# Designing a nanobody against a Cupin 2 conserved barrel domain protein

The target is the Cupin 2 conserved barrel domain protein from Ktedonobacterales.

Target sequence: MAIVRATESPRFDLPGVHFFGLLAPGRGSTELCTWRLEVDPVAGANGEPHQLDHEEVFVILEGSLTITIDGQAFDLGAGDALAVPARSLLSVANRTSAKASALVCIQAGFRATMASGEEIGTPPWAV

Starting nanobody, numbered sequentially along the chain: QVQLVESGGGLVQAGGSLRLSCAASGFTFSNNYMYWYRQAPGKEREWVAAIFDGDSSLRYADSVKGRFTISRDNAKNTVYLQMNSLKPEDTAVYYCNVLFIDPDGKLRSYWGQGTQVTVSA

A model of the two together, with the target as the first chain:
């Protein structure tokens, strides 16, 4: 059993996109990772497409996100959920003027790879 | 650029110890996560340990907690993995990995070539 308090969540920032680590193997979980994602207004379009070796779930908490899977865009609003298949090319954007946030869940130990084939490994918010 | 070179692997009996080193160059050693991964024959590469510069935030996989210790020496641009109470199932190639955010705000990842650890029964 593990509890991660929001006030203890490690934060990682890319331009326009913010990751807040929750459950992870390094924070007491064994099978699943979770983090909170925040995407600034009109941001995320500069993110490079990537793929993950496990299914990734998004649950939209606030605002709206456009999630592109293998070149096809899907608009999601608060309360919506999406499962991204393993090895699908993925990018996330907020095309609106309001901040958007989502809960993300994926199998522990997952590895990320860029569209170029460069292996990233497990992001720091997920360990 | 970026270069990571692992060393310190070898053959050791079960219950023994080894200390792996990863010498890093070609990037600012601060503002990054340094990782150890391992890959046993026929298996997927798996995360072992992580250390974040500046705060000693340490993370370990459950299979190595209490036996392995990650540390870093910024003066030598080197990260270490002290492996105690080694078991045959620790046999693997051990890789050093760095993730950092470059000046343009992009996440970058680099891997070493690996060092073999073999633990005999």

Every structure and every effect on binding described here comes from computation, and none has been measured in an experiment.

## Y33W, D53S and S109A

With Y33W, D53S and S109A, the design ranks far worse than its parent sequence, the starting nanobody. In the parent, Tyr33 of CDR1 rests against the target's Phe12 and Pro124, while Ser109 of CDR3 hydrogen-bonds to the target backbone at Glu119 and Ile120. The binder's Asp53, in CDR2, has no consistent contact. The variant cannot be placed reliably on the target, leaving the cause open.

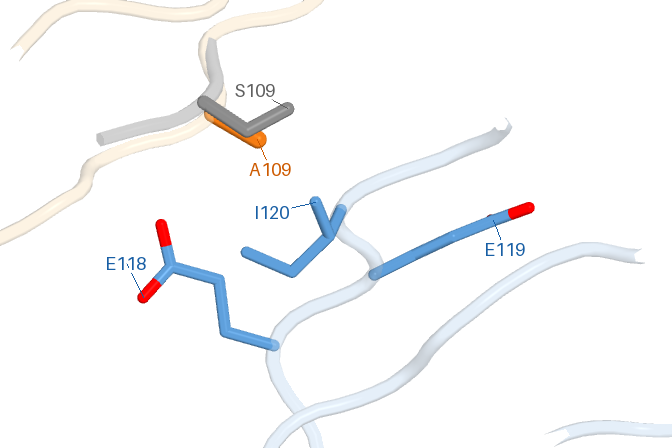
S109A overlaid on the parent's pose near Glu118, Glu119 and Ile120, with the old side chain in gray, the new one in orange and target residues in blue. In every panel, a dashed line is a polar contact in that particular model; the text goes by what most predictions agree on, which may be fewer bonds.

## Y33F, I101Y and L107Y

Combining Y33F, I101Y and L107Y also ranks far worse. Phenylalanine keeps the ring that meets the target's Phe12 and Pro124 but drops the hydroxyl. In CDR3, bulky tyrosines replace Ile101, which contacts target Leu14, and Leu107, which grazes target Ile120. Crowding is plausible, though the predicted complex is too uncertain to show it.

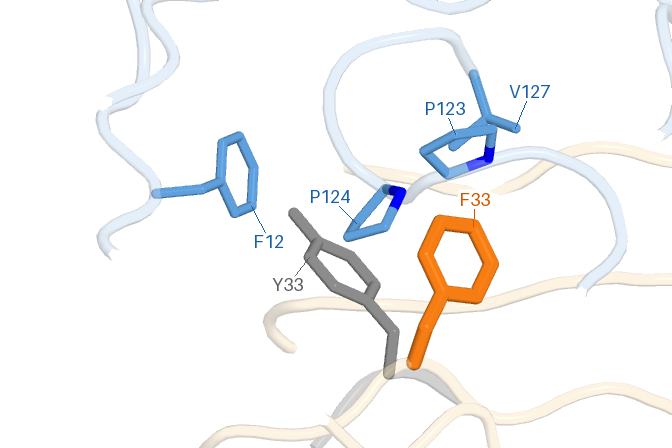
Y33F beside the target's Phe12, Pro123, Pro124 and Val127.

## Y33T, R59H and G105N

The design carrying Y33T, R59H and G105N ranks far worse than the parent sequence. Threonine probably cannot cover the target's Phe12 and Pro124 as a ring does. Histidine shortens the CDR2 side chain lying against target Gly26 and Val127, and asparagine replaces a flexible CDR3 glycine near target Pro15. No dependable structure emerges to separate these effects.

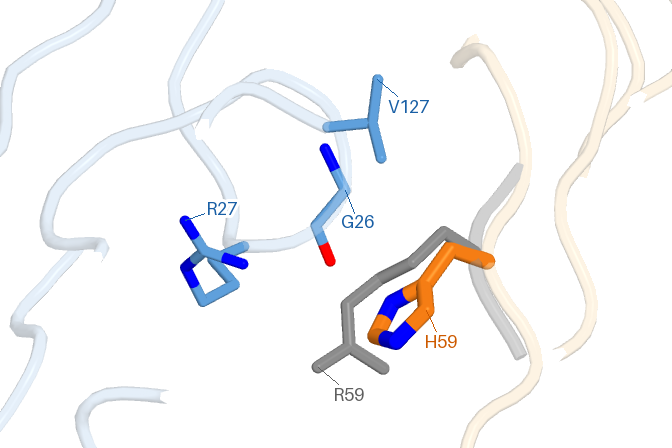
R59H overlaid on the parent's pose, with the target's Gly26, Arg27 and Val127.

## Y35A, G105S and S109T

Together, Y35A, G105S and S109T rank far worse. Tyr35 in CDR1 hydrogen-bonds to the backbone of target Thr122 and leans on Val127, and alanine has neither the hydroxyl nor the reach for that job. This loss is a reasonable suspect, but CDR3 changes too, and the new binding geometry is unresolved.

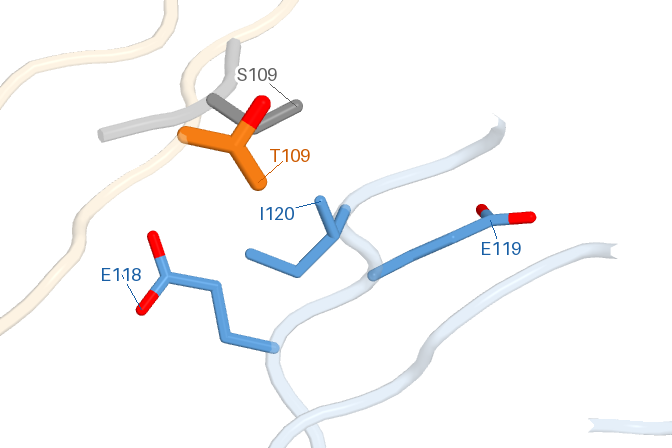
S109T next to the target's Glu118, Glu119 and Ile120.

## Y35I, L99F and L107P

Substituting Y35I, L99F and L107P gives a design that ranks worse. Isoleucine cannot reproduce Tyr35's hydrogen bond to target Thr122. In CDR3, phenylalanine enlarges Leu99 where it meets target Ile120, and proline restricts the backbone at position 107. Any of these could matter, and the model offers no trustworthy placement to decide among them.

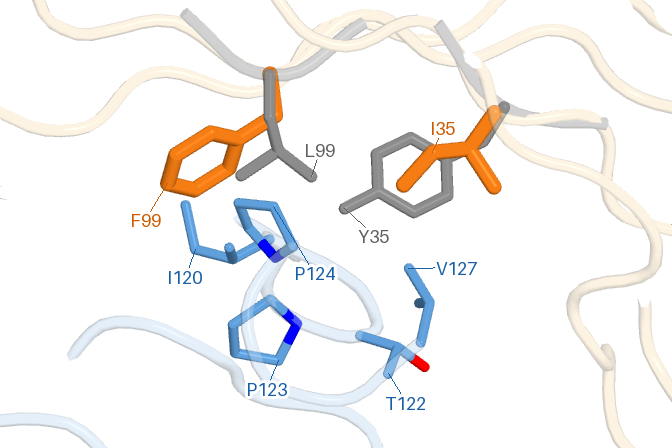
L99F and Y35I among the target's Ile120, Thr122, Pro123, Pro124 and Val127.

## S109T

On its own, S109T ranks worse than the parent sequence. Threonine keeps a hydroxyl like the one serine offers to the target backbone at Glu119 and Ile120, but adds a methyl branch. Its contacts are uncertain, although the result suggests there is little spare room against this target loop.

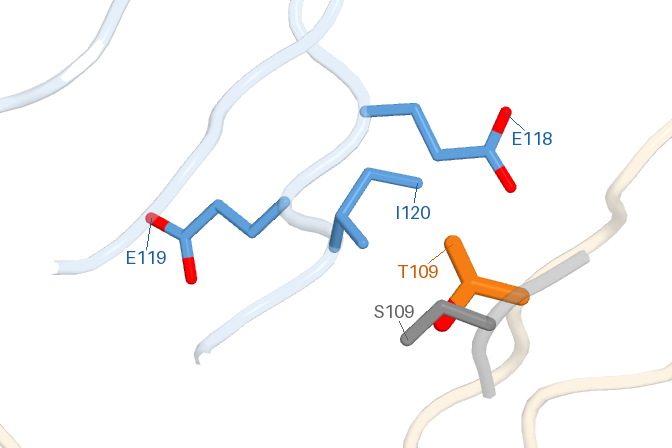
S109T alongside target residues Glu118, Glu119 and Ile120.

## Y35A, L99F and S109G

The combination of Y35A, L99F and S109G ranks far worse. It removes the tyrosine that bonds to target Thr122, and around target Ile120 it enlarges one side chain while deleting another. With no reliable model of the complex, the damage cannot be assigned to one substitution.

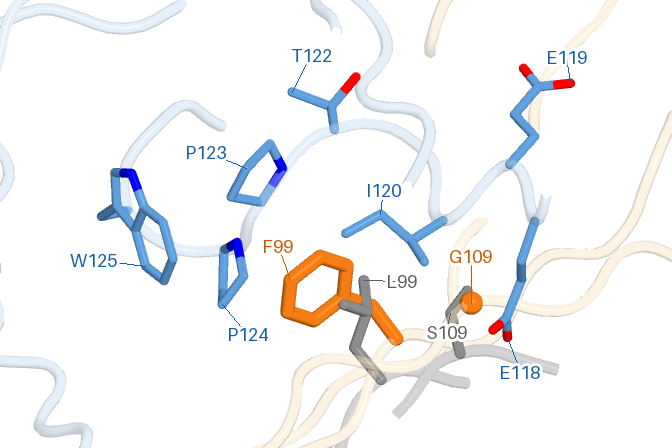
L99F and S109G with target residues including Glu119, Ile120, Thr122 and Pro124.

## Y33W, L58T and D104E

With Y33W, L58T and D104E, the design ranks better and becomes the parent sequence. Trp33 sits against the target's Phe12 and Pro124 just as tyrosine did, and its broader ring may cover that nonpolar patch more fully. Binder positions 58 in CDR2 and 104 in CDR3 have no lasting target contact before or after. They could still influence loop shape, so the credit belongs to the set.

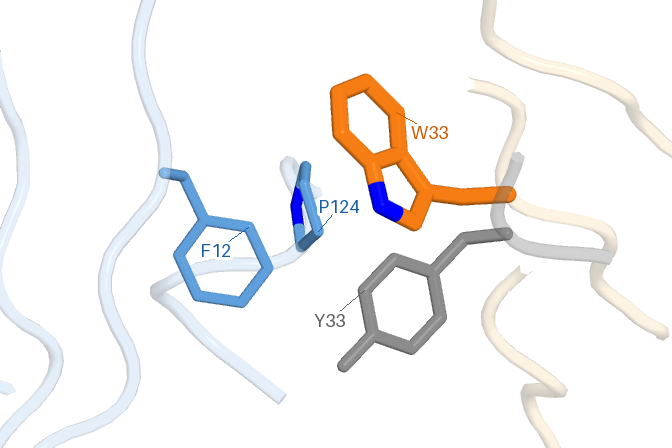
Y33W beside the target's Phe12 and Pro124.

## S109K

S109K ranks far worse than the new parent sequence. There, Ser109 nestles against target Ile120 and hydrogen-bonds along the stretch from Glu118 to Ile120. Lysine might seem a natural partner for the target's glutamates, yet the variant finds no convincing pose. The likely reason is that a long side chain does not fit so close to the target backbone.

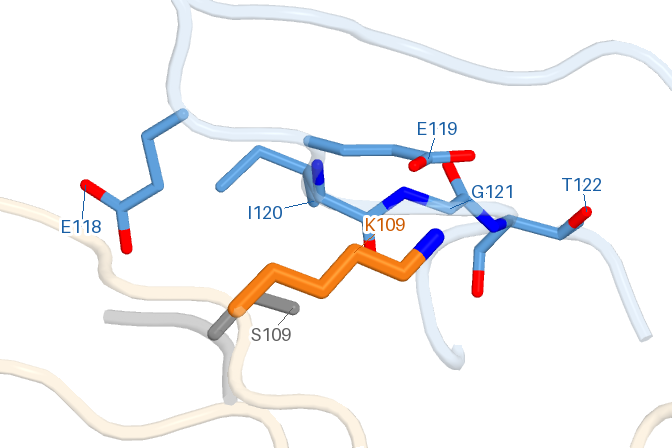
S109K superimposed on the parent's pose, with target residues Glu118 through Thr122.

## N32Y, T58P and E104D

Introducing N32Y, T58P and E104D makes the design rank far worse. None of these binder positions, in CDR1, CDR2 and CDR3 respectively, steadily touches the target in the parent, and the variant's placement is uncertain, so contacts do not explain the result. Proline at 58 or the larger residue at 32 might distort the nanobody itself.

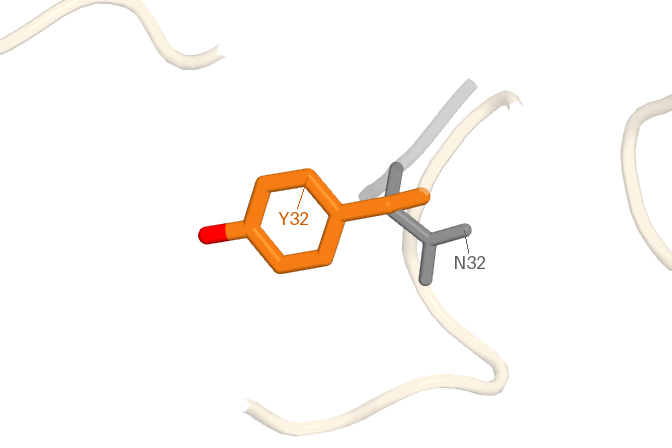
N32Y overlaid on the parent's pose, with no target residue close enough to draw.

## R59W, L107R and S109W

R59W, L107R and S109W together rank far worse. Tryptophan replaces the arginine lying on target Gly26 and Val127, and a charge arrives at position 107, near target Glu118 and Ile120. The new contacts cannot be read with confidence, but a tryptophan at 109 would fit the pattern of crowding suggested by threonine and lysine.

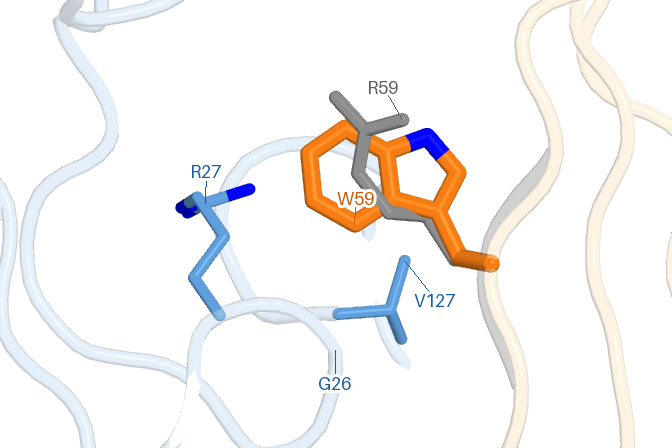
R59W superimposed on the parent's pose near the target's Gly26, Arg27 and Val127.

## S109A

S109A alone ranks better and is carried forward. Alanine gives up serine's hydrogen bonds to the target backbone at Glu119 and Ile120, while keeping its own backbone bond to Glu118 and its contact with Ile120. The binder's Leu107 now settles against Ile120 too. Small size and nonpolar packing appear to matter more here than the hydroxyl, which must shed water to bond.

Y33W and S109A have now each appeared in an improved design. That casts suspicion on D53S, their companion in the first design, although it has not been tested alone.

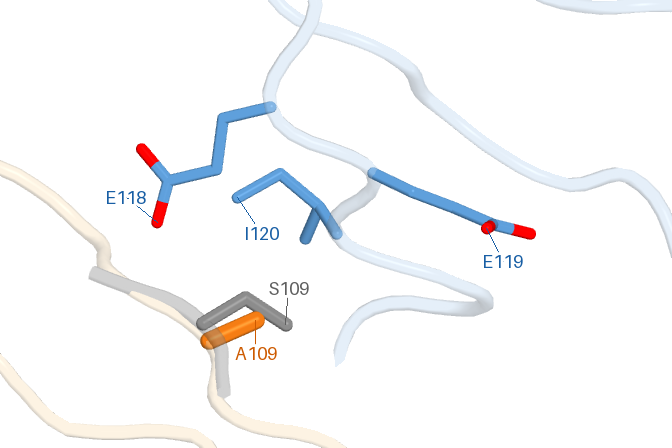
S109A with the target's Glu118, Glu119 and Ile120.

## N31T, G54N and S56G

The design with N31T, G54N and S56G ranks better, and all three join the parent sequence. Where Gly54 in CDR2 had no regular contact, Asn54 hydrogen-bonds to the backbone of target Arg11 and rests on Phe12. Binder positions 31 and 56 remain without steady partners, and Tyr35 loses its contact with target Val127. The new hold on the target strand is the most visible explanation, though no design isolates it.

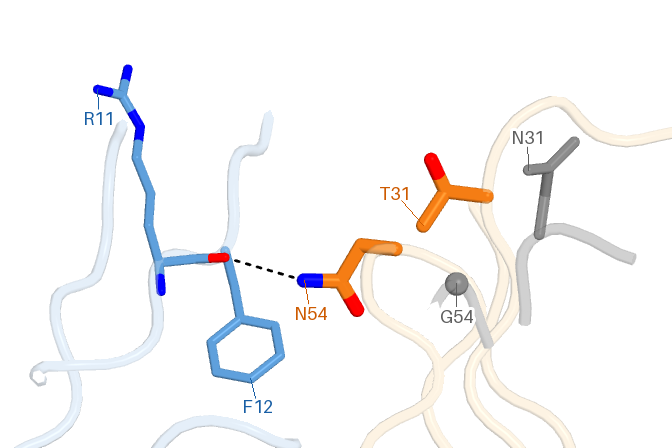
G54N and N31T, shown with the target's Arg11 and Phe12.

## A50I, L107I and R108N

Adding A50I, L107I and R108N yields a design that ranks far worse. Neutral asparagine cannot keep the salt bridge between Arg108 in CDR3 and target Glu118. The isoleucines add bulk at CDR2 position 50, which only brushes target Val127, and reshape position 107 against target Ile120. The complex is too poorly defined to tell which matters most.

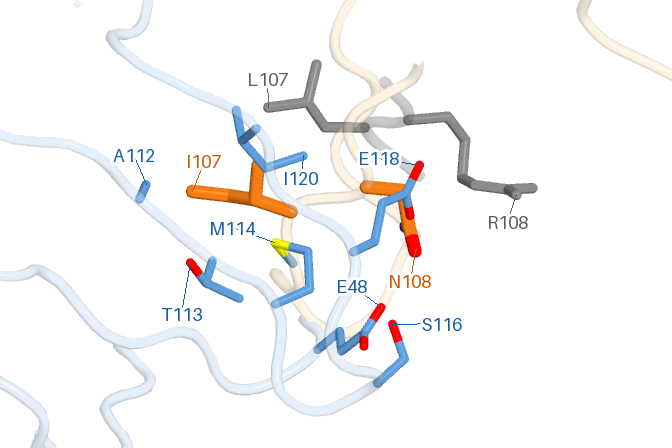
L107I and R108N overlaid on the parent's pose, with target residues including Met114, Glu118 and Ile120.

## L107Y

The single substitution L107Y ranks far worse. Tyrosine retains leucine's contact with target Ile120 and also reaches Leu14, while the binder's Tyr35 regains target Val127. These added contacts do not account for the drop. Perhaps a large ring with a polar tip is costly to accommodate between these aliphatic side chains.

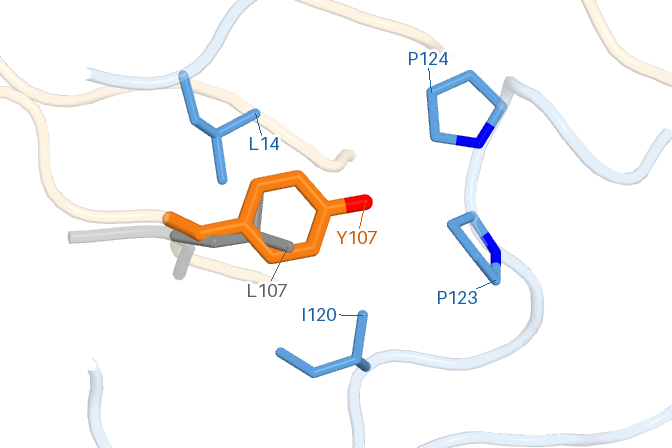
L107Y among the target's Leu14, Ile120, Pro123 and Pro124.

## L99F

By itself, L99F ranks far worse than the parent sequence. Phenylalanine extends the contact from target Ile120 to Pro123 and Pro124, and the binder's Tyr35 picks up Pro124 as well. Elsewhere in the binder, however, Asn54 loses its bond to target Arg11, Arg59 leaves target Val127, and Leu107 slips off target Ile120. The ring may act as a wedge that shifts the rest of the interface.

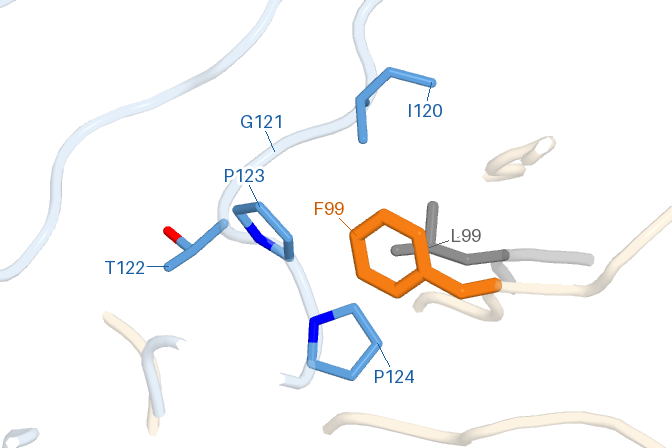
L99F beside target residues Ile120 through Pro124.

## W33F, E104N and A109S

When W33F, E104N and A109S are combined, the design ranks worse. Phe33 still meets the target's Phe12 and Pro124, position 104 stays unengaged, and Ser109 restores its bonds to the target backbone. The binder's Leu107 loses target Ile120, consistent with the earlier serine and alanine comparison. Asn54 also loses its bond to target Arg11, and framework Arg45 approaches the like-charged target Arg111. These costs may outweigh the recovered bonds.

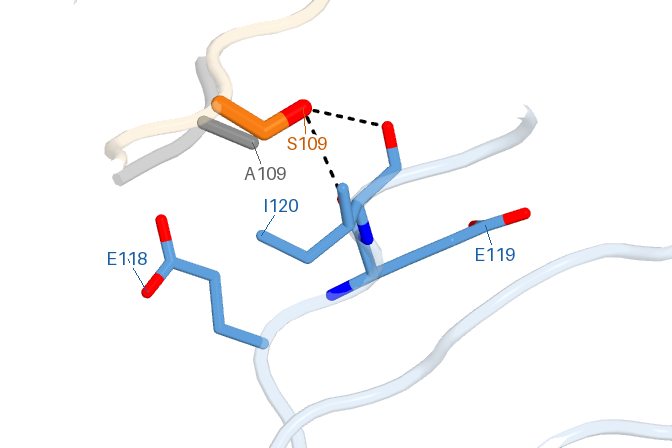
A109S near the target's Glu118, Glu119 and Ile120.

## R59M

With R59M, the design ranks worse. Methionine removes a positive charge near target Arg27 and still touches Gly26 and Arg27, but no longer contacts Val127. Elsewhere, binder Tyr35 regains Val127, binder Lys106 pairs with target Glu48, and binder Glu44 comes close to the like-charged target Asp53. The changes are mixed, but arginine's reach may be worth its apparent repulsion.

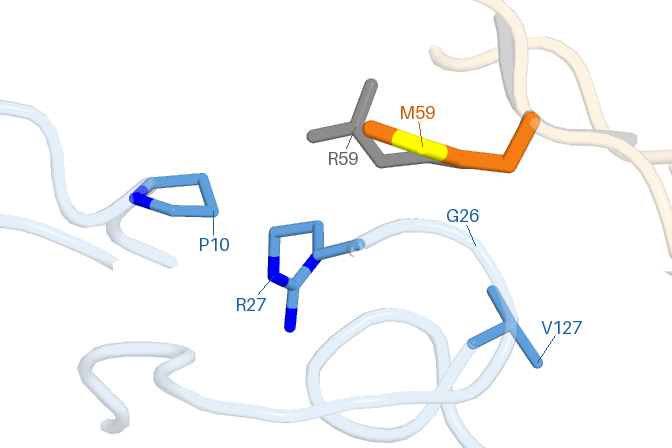
R59M with the target's Pro10, Gly26, Arg27 and Val127.

## What this target wants from a binder

The best design carries N31T, Y33W, G54N, S56G, L58T, D104E and S109A. It ranks far better than the starting nanobody, and its interface is predicted with confidence.

Final sequence: QVQLVESGGGLVQAGGSLRLSCAASGFTFSTNWMYWYRQAPGKEREWVAAIFDNDGSTRYADSVKGRFTISRDNAKNTVYLQMNSLKPEDTAVYYCNVLFIDPEGKLRAYWGQGTQVTVSA

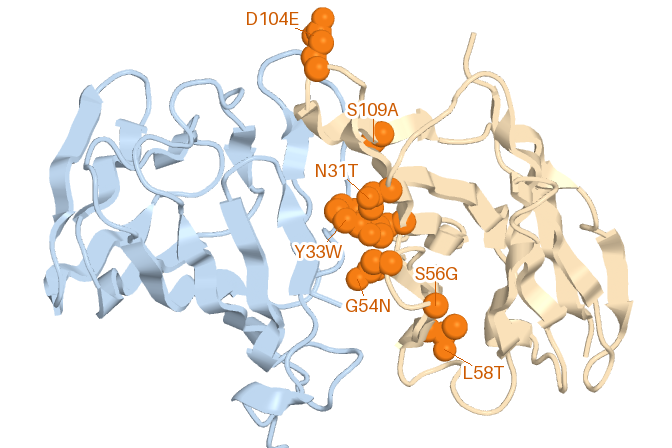
The whole final complex, with the target in pale blue, the binder in pale orange and side chains that differ from the start as orange spheres.

The predictions favor a binder that follows the target loop from Glu118 to Val127. The binder's Leu99, Leu107 and Ala109 gather around target Ile120, and aliphatic side chains suit that spot: leucines at 99 and 107, and a small alanine at 109. Polar anchors flank this cluster. Tyr35 and framework Tyr37 bond to the backbone of target Thr122, framework Trp111 bonds to that of target Glu119, and Arg108 forms a salt bridge with target Glu118.

The target's Phe12 and Pro124 are covered by aromatic rings, from the binder's Trp33 and Phe52. Along the target strand, binder Asn54 supplies a hydrogen bond to Arg11 and binder Ile101 a nonpolar partner for Leu14. The binder's Trp47 and Arg59 lie across target Gly26 and Val127, with arginine favored over methionine at 59.

The predictions disfavor anything larger than serine at 109, phenylalanine at 99 and tyrosine at 107, even where the extra bulk adds contacts. Losing Tyr35, Asp53, Arg108 or the ring at 33 from the binder also looks risky, as does introducing proline, although that evidence comes only from combined substitutions.